# Redesigning a nanobody against a KTSC domain-containing protein

Target, a KTSC domain-containing protein from Terriglobus: MTGSIRAMRYDEVGQVLTVDFRDWAGTTRYFEVPPAEWAALSAVFQKAAYLQQVLHPRHRSEHLQAA

Starting nanobody, numbered sequentially rather than by an antibody scheme: ELQLVESGGGLVQAGGSLTVSCAASGDIRYINNRGWSRQAPGKERELVAEIDRDGAAAYADTVKGRFTISRDNAKNTLYLQMNSLKPEDTAMYYCAARVTPSGTEYHEHWGQGTQVTVSG

The predicted pose of the binder on its target:
Amino acid sequence: MTGSIRAMRYDEVGQVLTVDFRDWAGTTRYFEVPPAEWAALSAVFQKAAYLQQVLHPRHRSEHLQAA
Amino acid sequence: ELQLVESGGGLVQAGGSLTVSCAASGDIRYINNRGWSRQAPGKERELVAEIDRDGAAAYADTVKGRFTISRDNAKNTLYLQMNSLKPEDTAMYYCAARVTPSGTEYHEHWGQGTQVTVSG
């Protein structure tokens, strides 16, 4: 996982986190993300590092490219 | 709508000091945190300092004790005072705003950057 975070959207009901990256790095959806993990990500200083080192390895994900 | 404009970058010798500034204009309602990121060639962008709405500051370990973030709310201007500069601090420095329009949305806005080059 590389790239700076441009935006994130969290679906509380579906427990899906969608992350848009800068510099043509696309979008990744993370599945089965509990609200507590969204809250932890929201609170950390280095969000991209936390996403790559902590959240990404613990969740199934899907990488989406722009059409 | 939200606009961030950096200034104050330049060339400085190792051990020197420099202050960079960031003026914010436009829609500032949902800014949760304001800060500074940097990116050196071939490296990932790193958030180096930020300040929240209450004035509490946080720093990357690589700059703690050397960099100070501050703000002038009357001018909507953010500052980064950089002391004891090292060649590894050489980077484009971007003013950043962390915007949270709701509890489930997050956006990062960046300005165009100002180059800081540390020689020696």
């Amino acid at each position: 996982m590389t790239g700076s975070i441009r935006a994130m959207r969290y679906d509380e009901v579906g427990q899906v986190l969608t992350v848009d990256f800068r510099d043509w790095a696309g979008t990744t959806r993370y599945f089965e993300v509990p609200p507590a993990e969204w809250a932890a990500l929201s609170a950390v200083f280095q969000k991209a590092a936390y996403l790559q080192q902590v959240l990404h390895p613990r969740h199934r994900s899907e990488h989406l490219q722009a059409a | 709508e939200l606009q961030l404009v950096e200034s104050g970058g330049g060339l400085v010798q190792a051990g020197g000091s420099l202050t960079v500034s960031c003026a914010a204009s436009g829609d500032i309602r949902y800014i949760n945190n304001r800060g500074w990121s940097r990116q050196a060639p071939g490296k990932e962008r790193e958030l180096v300092a930020e300040i929240d709405r209450d004035g509490a500051a946080a720093y990357a370990d690589t700059v703690k004790g050397r960099f100070t973030i501050s703000r002038d709310n009357a001018k909507n201007t953010l500052y980064l005072q950089m002391n004891s500069l090292k060649p590894e601090d050489t980077a484009m420095y971007y003013c950043a705003a962390r915007v949270t329009p709701s509890g489930t949305e997050y956006h990062e806005h960046w300005g165009q950057g100002t180059q800081v080059t540390v020689s020696g």

All structures, and all gains, losses and ties in binding, are computed rather than measured.

## Trial 1: R to Q at position 98, G to P at position 103

Problem: In the binder's CDR3 loop, R98 hydrogen-bonds to the backbone of target F45 and lies against target K47, another positive residue. The backbone of binder G103 bonds to target W38. What do glutamine and proline do here?

Solution: They give a better predicted binder, which becomes the parent, the design that further swaps build on. Both hydrogen bonds survive, and binder Q98 and N33 now rest against target F45, while binder A58 leaves it. Removing the repulsion with target K47 plausibly helps, but neither swap is tested alone.

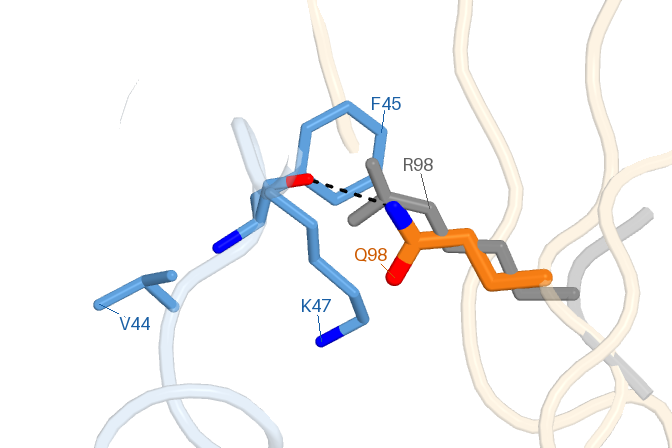
R to Q at position 98 near target V44, F45 and K47, with the old side chain gray, the new one orange and target residues blue. These views use one predicted model apiece and draw its polar contacts as dashes; only those that persist from model to model count as bonds in the text.

## Trial 2: Q to N at position 98

Problem: Binder Q98 touches target F45 and bonds to its backbone. What happens when the amide is one carbon shorter?

Solution: The variant is a far poorer predicted binder. N98 only grazes target K47, the hydrogen bond is gone, and binder N33 also loses target F45. Asparagine probably lacks the reach.

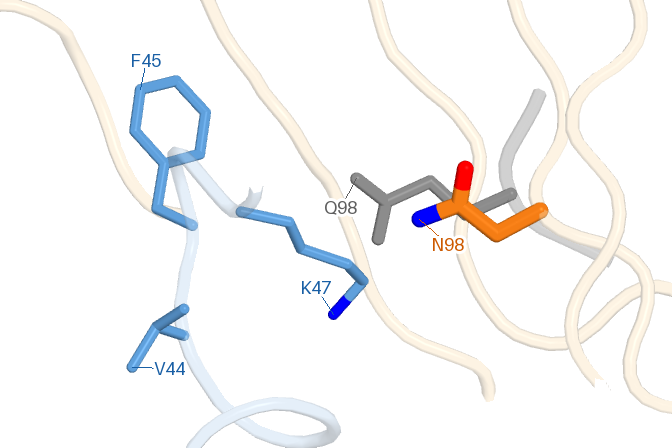
Q to N at position 98, with target V44, F45 and K47.

## Trial 3: E to W at position 50, Y to Q at position 106

Problem: Binder E50, in CDR2, rests on target F45. Binder Y106, in CDR3, contacts target I5, M8 and K47 and pairs its backbone with that of M8. How do tryptophan and glutamine fare?

Solution: Together they make a much poorer predicted binder. W50 still meets target F45. Q106 keeps the backbone pairing and adds a hydrogen bond to target K47, but loses I5. The missing tyrosine ring may be the cost, though W50 could share the blame.

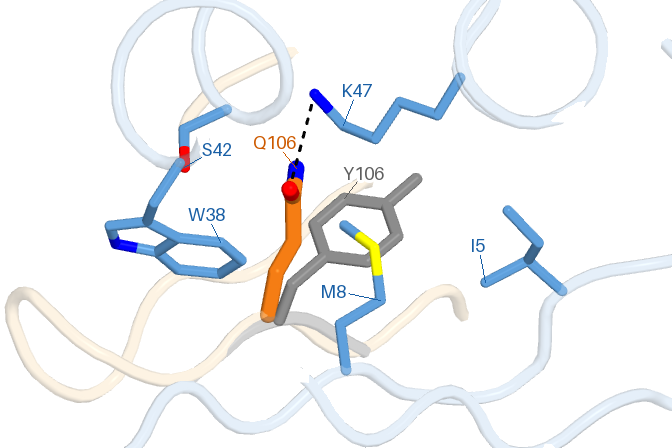
Y to Q at position 106 among target I5, M8, W38, S42 and K47.

## Trial 4: Q to Y at position 98, E to Q at position 108

Problem: Binder Q98 bonds to the backbone of target F45, while E108, in CDR3, uses its own backbone to bond to target R6 and R22. What follows from a ring at 98 and a neutral amide at 108?

Solution: A far poorer predicted binder results. Q108 keeps both bonds, whereas Y98 makes no lasting target contact and binder N33 comes away from target F45. That points to position 98, without clearing the charge change at 108.

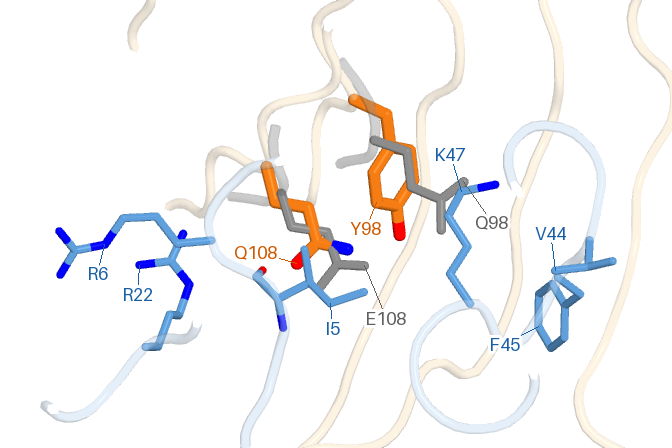
Q to Y at position 98 and E to Q at position 108, with target R6, R22, F45 and K47.

## Trial 5: N to S at position 33, H to E at position 107

Problem: Binder N33, in CDR1, touches target F45, and H107, in CDR3, touches target A7. How do serine and glutamate compare?

Solution: This pair makes a better predicted binder and is carried forward. S33 stays on target F45, while E107 only brushes target R6 and A7. A negative charge near that arginine may help, but no salt bridge appears, and the credit cannot be divided between the swaps.

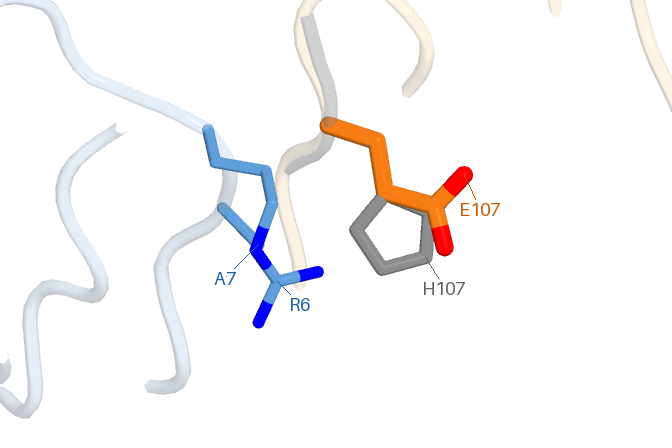
H to E at position 107 beside target R6 and A7.

## Trial 6: Y to I at position 106

Problem: Binder Y106 lies against target I5, M8 and K47. What does a branched aliphatic side chain do in its place?

Solution: Isoleucine yields a far poorer predicted binder. It keeps the backbone pairing and contacts target M8, W38, S42 and K47, but not I5. Its new neighbors apparently cannot make up for a broad ring that reaches target I5.

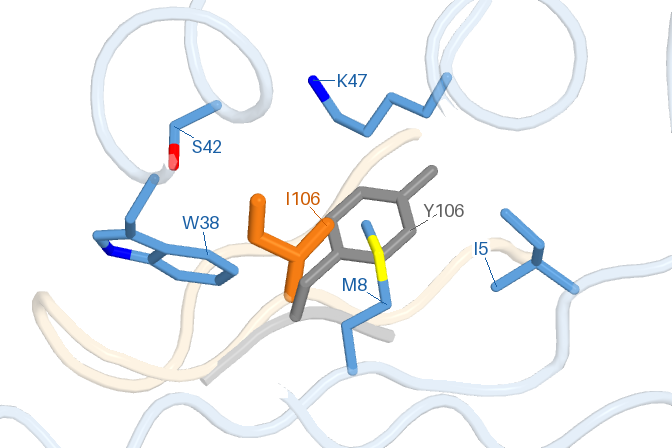
Y to I at position 106 among target I5, M8, W38, S42 and K47.

## Trial 7: Y to M at position 106, E to W at position 108

Problem: Binder Y106 covers target I5, M8 and K47, and the backbone of binder E108 bonds to target R6 and R22. What comes of methionine and tryptophan here?

Solution: The design is a poorer predicted binder. M106 contacts the same residues as isoleucine did, and W108 takes up target I5, M8 and K47, perhaps partly replacing the tyrosine. However, the bond to target R22 disappears, as do binder Q98's bond and S33's contact with target F45.

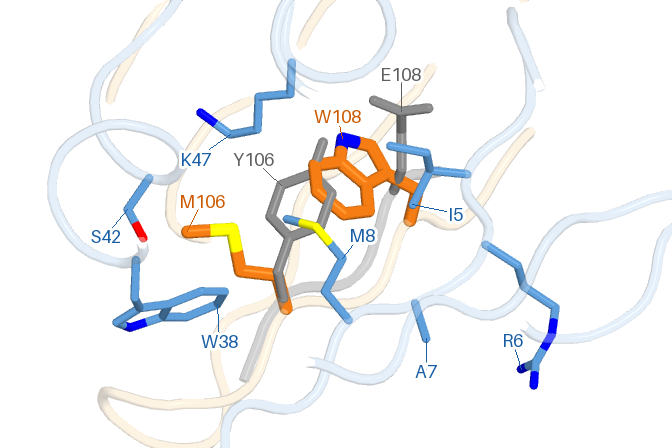
Y to M at position 106 and E to W at position 108, with target I5, R6, M8, W38 and K47.

## Trial 8: E to Y at position 108

Problem: Binder E108 makes backbone bonds to target R6 and R22. What if it turns aromatic while binder Y106 stays?

Solution: The outcome is a much poorer predicted binder. Y108 settles against target I5 and K47, and the nanobody shifts on the target. The bond to target R22 is lost, along with Q98's bond and S33's contact to target F45. The new ring may compete for the surface that binder Y106 already uses.

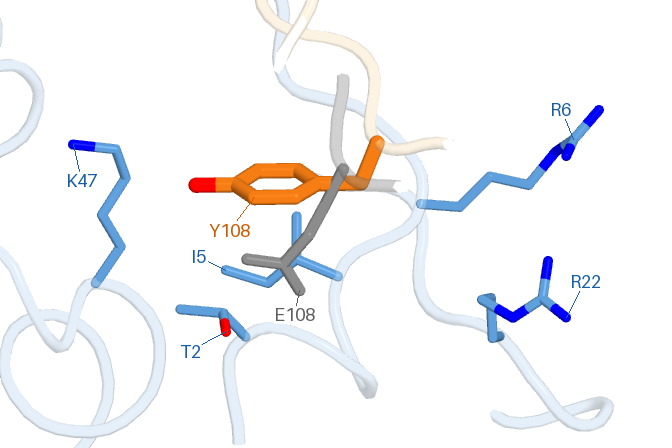
E to Y at position 108, with target T2, I5, R6, R22 and K47.

## Trial 9: T to Q at position 104

Problem: Binder T104, in CDR3, leans on target Y10, and their backbones are hydrogen-bonded. How does a longer polar side chain fare?

Solution: It gives about an equally good predicted binder, so the parent keeps T104. Q104 makes the same contacts, suggesting that the backbone matters more here than the choice between these side chains.

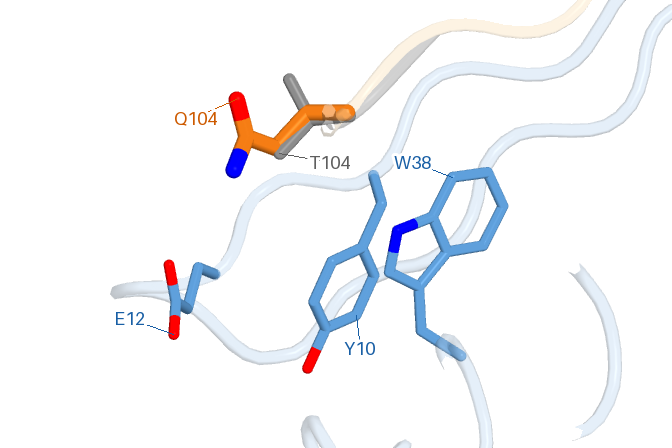
T to Q at position 104 near target Y10, E12 and W38.

## Trial 10: R to M at position 34

Problem: Binder R34, in CDR1, makes only glancing contact with target F45. What does uncharged methionine do there?

Solution: The variant is a better predicted binder and becomes the parent. M34 also just grazes target F45, so contacts do not explain the gain. Removing a positive charge near a hydrophobic ring is one possible reason.

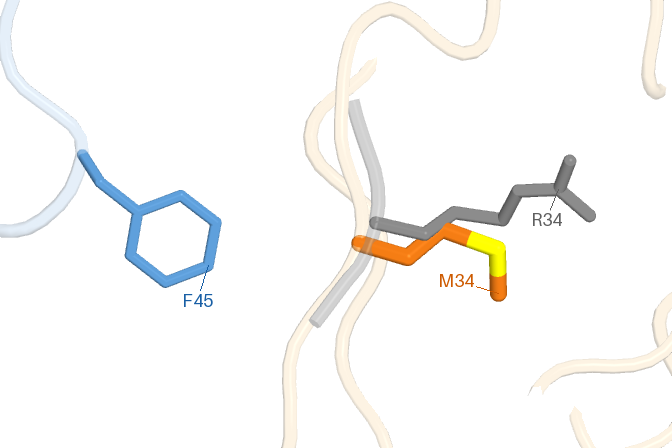
R to M at position 34 beside target F45.

## Trial 11: T to V at position 100, Y to I at position 106

Problem: Binder T100, in CDR3, has no consistent target contact, while Y106 touches target I5, M8 and K47. How do valine and isoleucine work together?

Solution: They produce a far poorer predicted binder. V100 stays off the target, and I106 again trades target I5 for W38 and S42. Given trial 6, isoleucine probably accounts for the drop.

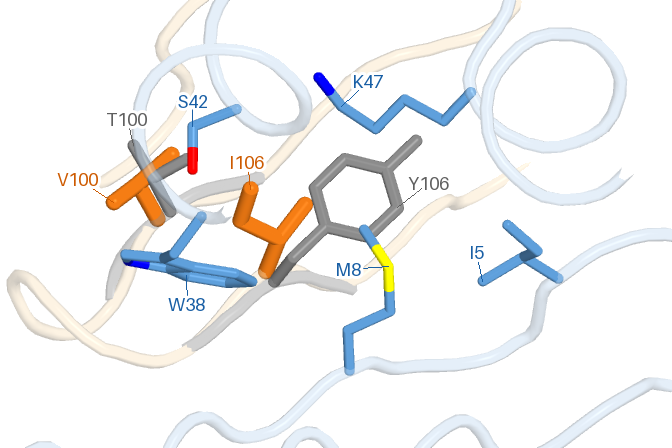
T to V at position 100 and Y to I at position 106, with target I5, M8, W38, S42 and K47.

## Trial 12: S to W at position 33

Problem: Binder S33 sits against target F45. What happens with a much larger side chain?

Solution: Tryptophan makes a poorer predicted binder, although it keeps target F45 and adds V44. The contacts offer no clear cause, but this spot may suit a small residue.

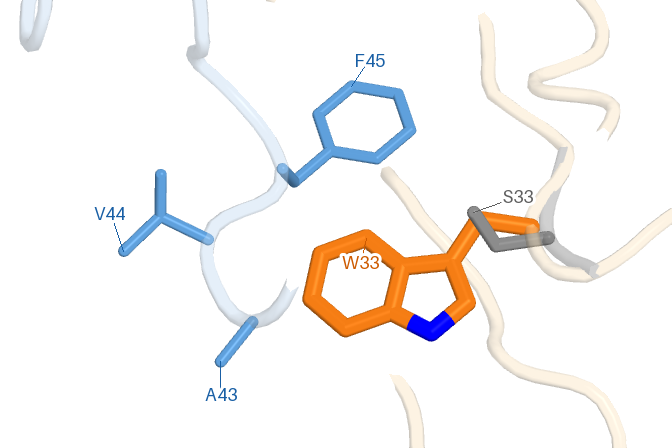
S to W at position 33 near target A43, V44 and F45.

## Trial 13: V to P at position 99

Problem: Binder V99, in CDR3, has no stable contact with the target. What does proline do here?

Solution: The result is a far poorer predicted binder that cannot be placed reliably on the target. Proline restricts the backbone and removes its amide hydrogen, which may distort the loop next to binder Q98.

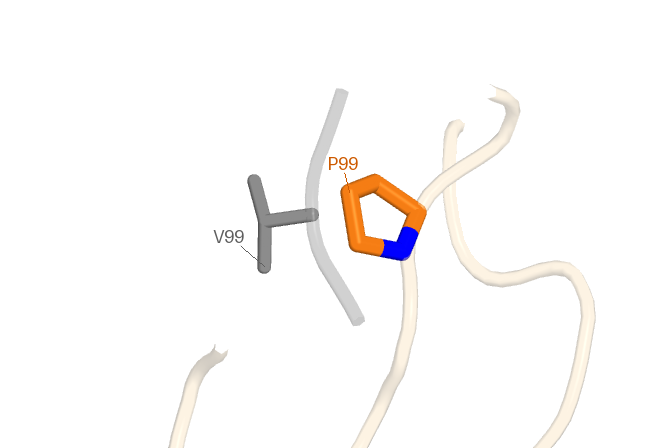
V to P at position 99, with no target residue near enough to draw.

## Trial 14: V to P at position 99, Y to I at position 106

Problem: Binder V99 makes no lasting contact, and Y106 meets target I5, M8 and K47. What if proline and isoleucine come together?

Solution: This too is a much poorer predicted binder, with no dependable placement on the target. Each swap is harmful alone, and nothing suggests that either offsets the other.

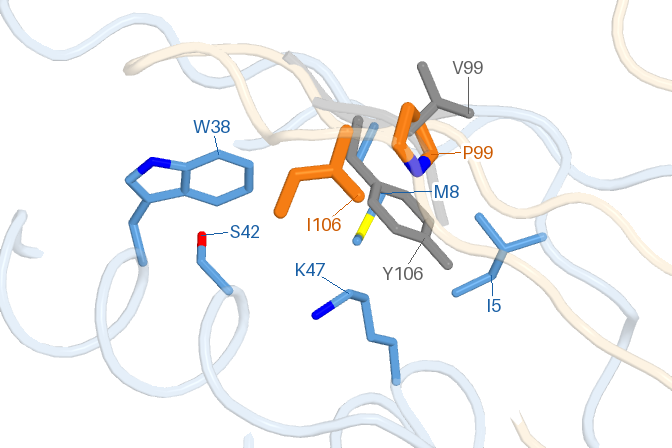
V to P at position 99 and Y to I at position 106, with target I5, M8, W38, S42 and K47.

## Trial 15: Y to I at position 106

Problem: Binder Y106 still contacts target I5, M8 and K47. How does isoleucine alone fare now that the parent carries M34?

Solution: Once more it gives a far poorer predicted binder. I106 makes the same contacts as in trial 6 and misses target I5, so the preference for tyrosine holds with either residue at 34.

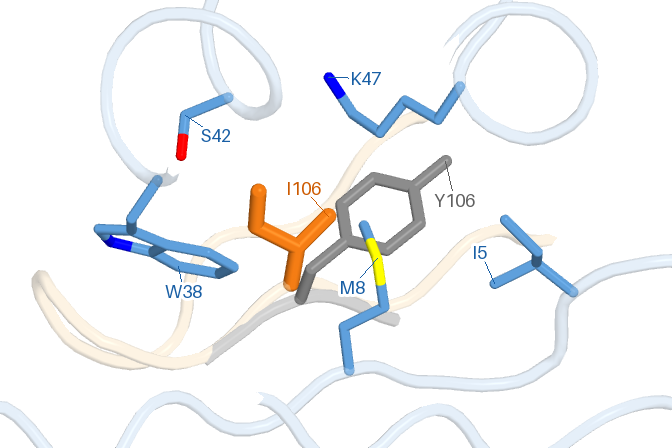
Y to I at position 106, with target I5, M8, W38, S42 and K47.

## Trial 16: A to N at position 58, Y to I at position 106

Problem: Binder A58, in CDR2, has no regular target contact in this parent, while Y106 rests on target I5, M8 and K47. What do asparagine and isoleucine bring?

Solution: The pair is a much poorer predicted binder than the parent. N58 finds no lasting partner, and I106 again loses target I5, making it the likelier cause.

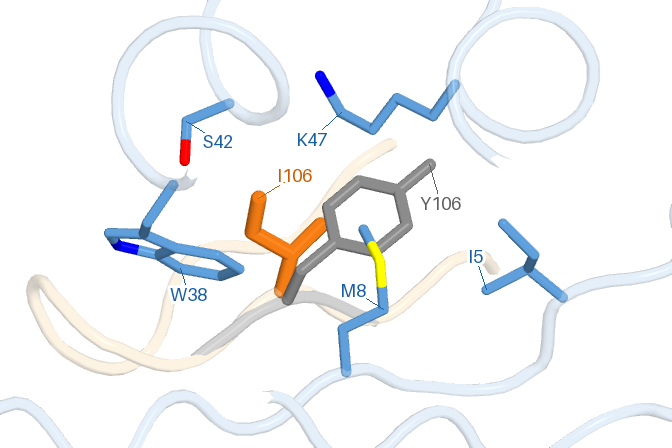
Y to I at position 106 beside target I5, M8, W38, S42 and K47.

## Trial 17: Y to P at position 106

Problem: Binder Y106 touches target I5, M8 and K47 and pairs with the backbone of M8. How does proline compare?

Solution: It makes a far poorer predicted binder, whose position on the target is uncertain. Proline has neither an aromatic ring nor a backbone amide hydrogen, so it probably disrupts both the packing and the pairing.

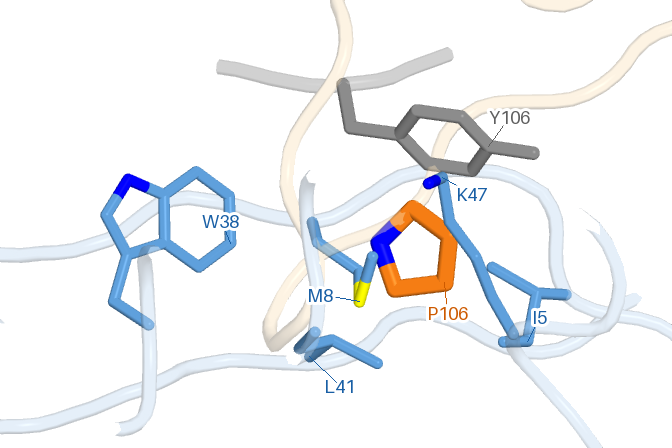
Y to P at position 106, overlaid on the parent's pose, with target I5, M8, W38, L41 and K47.

## What this target wants

The best design comes from trial 10 and is a far better predicted binder than the start, with a confidently modelled interface. It carries S33, M34, Q98, P103 and E107.

Its sequence: ELQLVESGGGLVQAGGSLTVSCAASGDIRYINSMGWSRQAPGKERELVAEIDRDGAAAYADTVKGRFTISRDNAKNTLYLQMNSLKPEDTAMYYCAAQVTPSPTEYEEHWGQGTQVTVSG

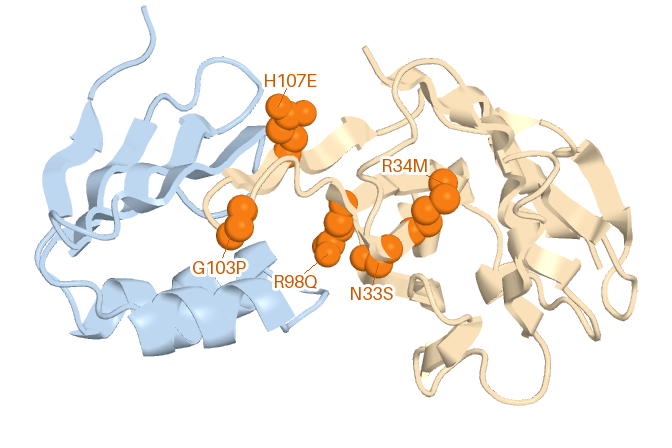
The final complex, with the target pale blue, the binder pale orange and the side chains that differ from the start as orange spheres.

The predictions favor a CDR3 whose backbone at 104, 106 and 108 pairs with target Y10, M8 and R6, with further backbone bonds from 103 to target W38 and from 108 to target R22. At binder position 106 they favor tyrosine, which spans target I5, M8 and K47. Position 104 accepts threonine or glutamine.

Target F45 is the other anchor, surrounded by binder S33, E50, Q98 and framework L47. Here the predictions prefer an amide at 98 long enough to reach the target backbone, a small residue at 33, and methionine over arginine at 34. Binder P103 and E107 fit the best design, though neither is tested alone.

They argue against shortening Q98, replacing Y106, adding bulk at 33, and putting an aromatic ring at 108 or proline at 99.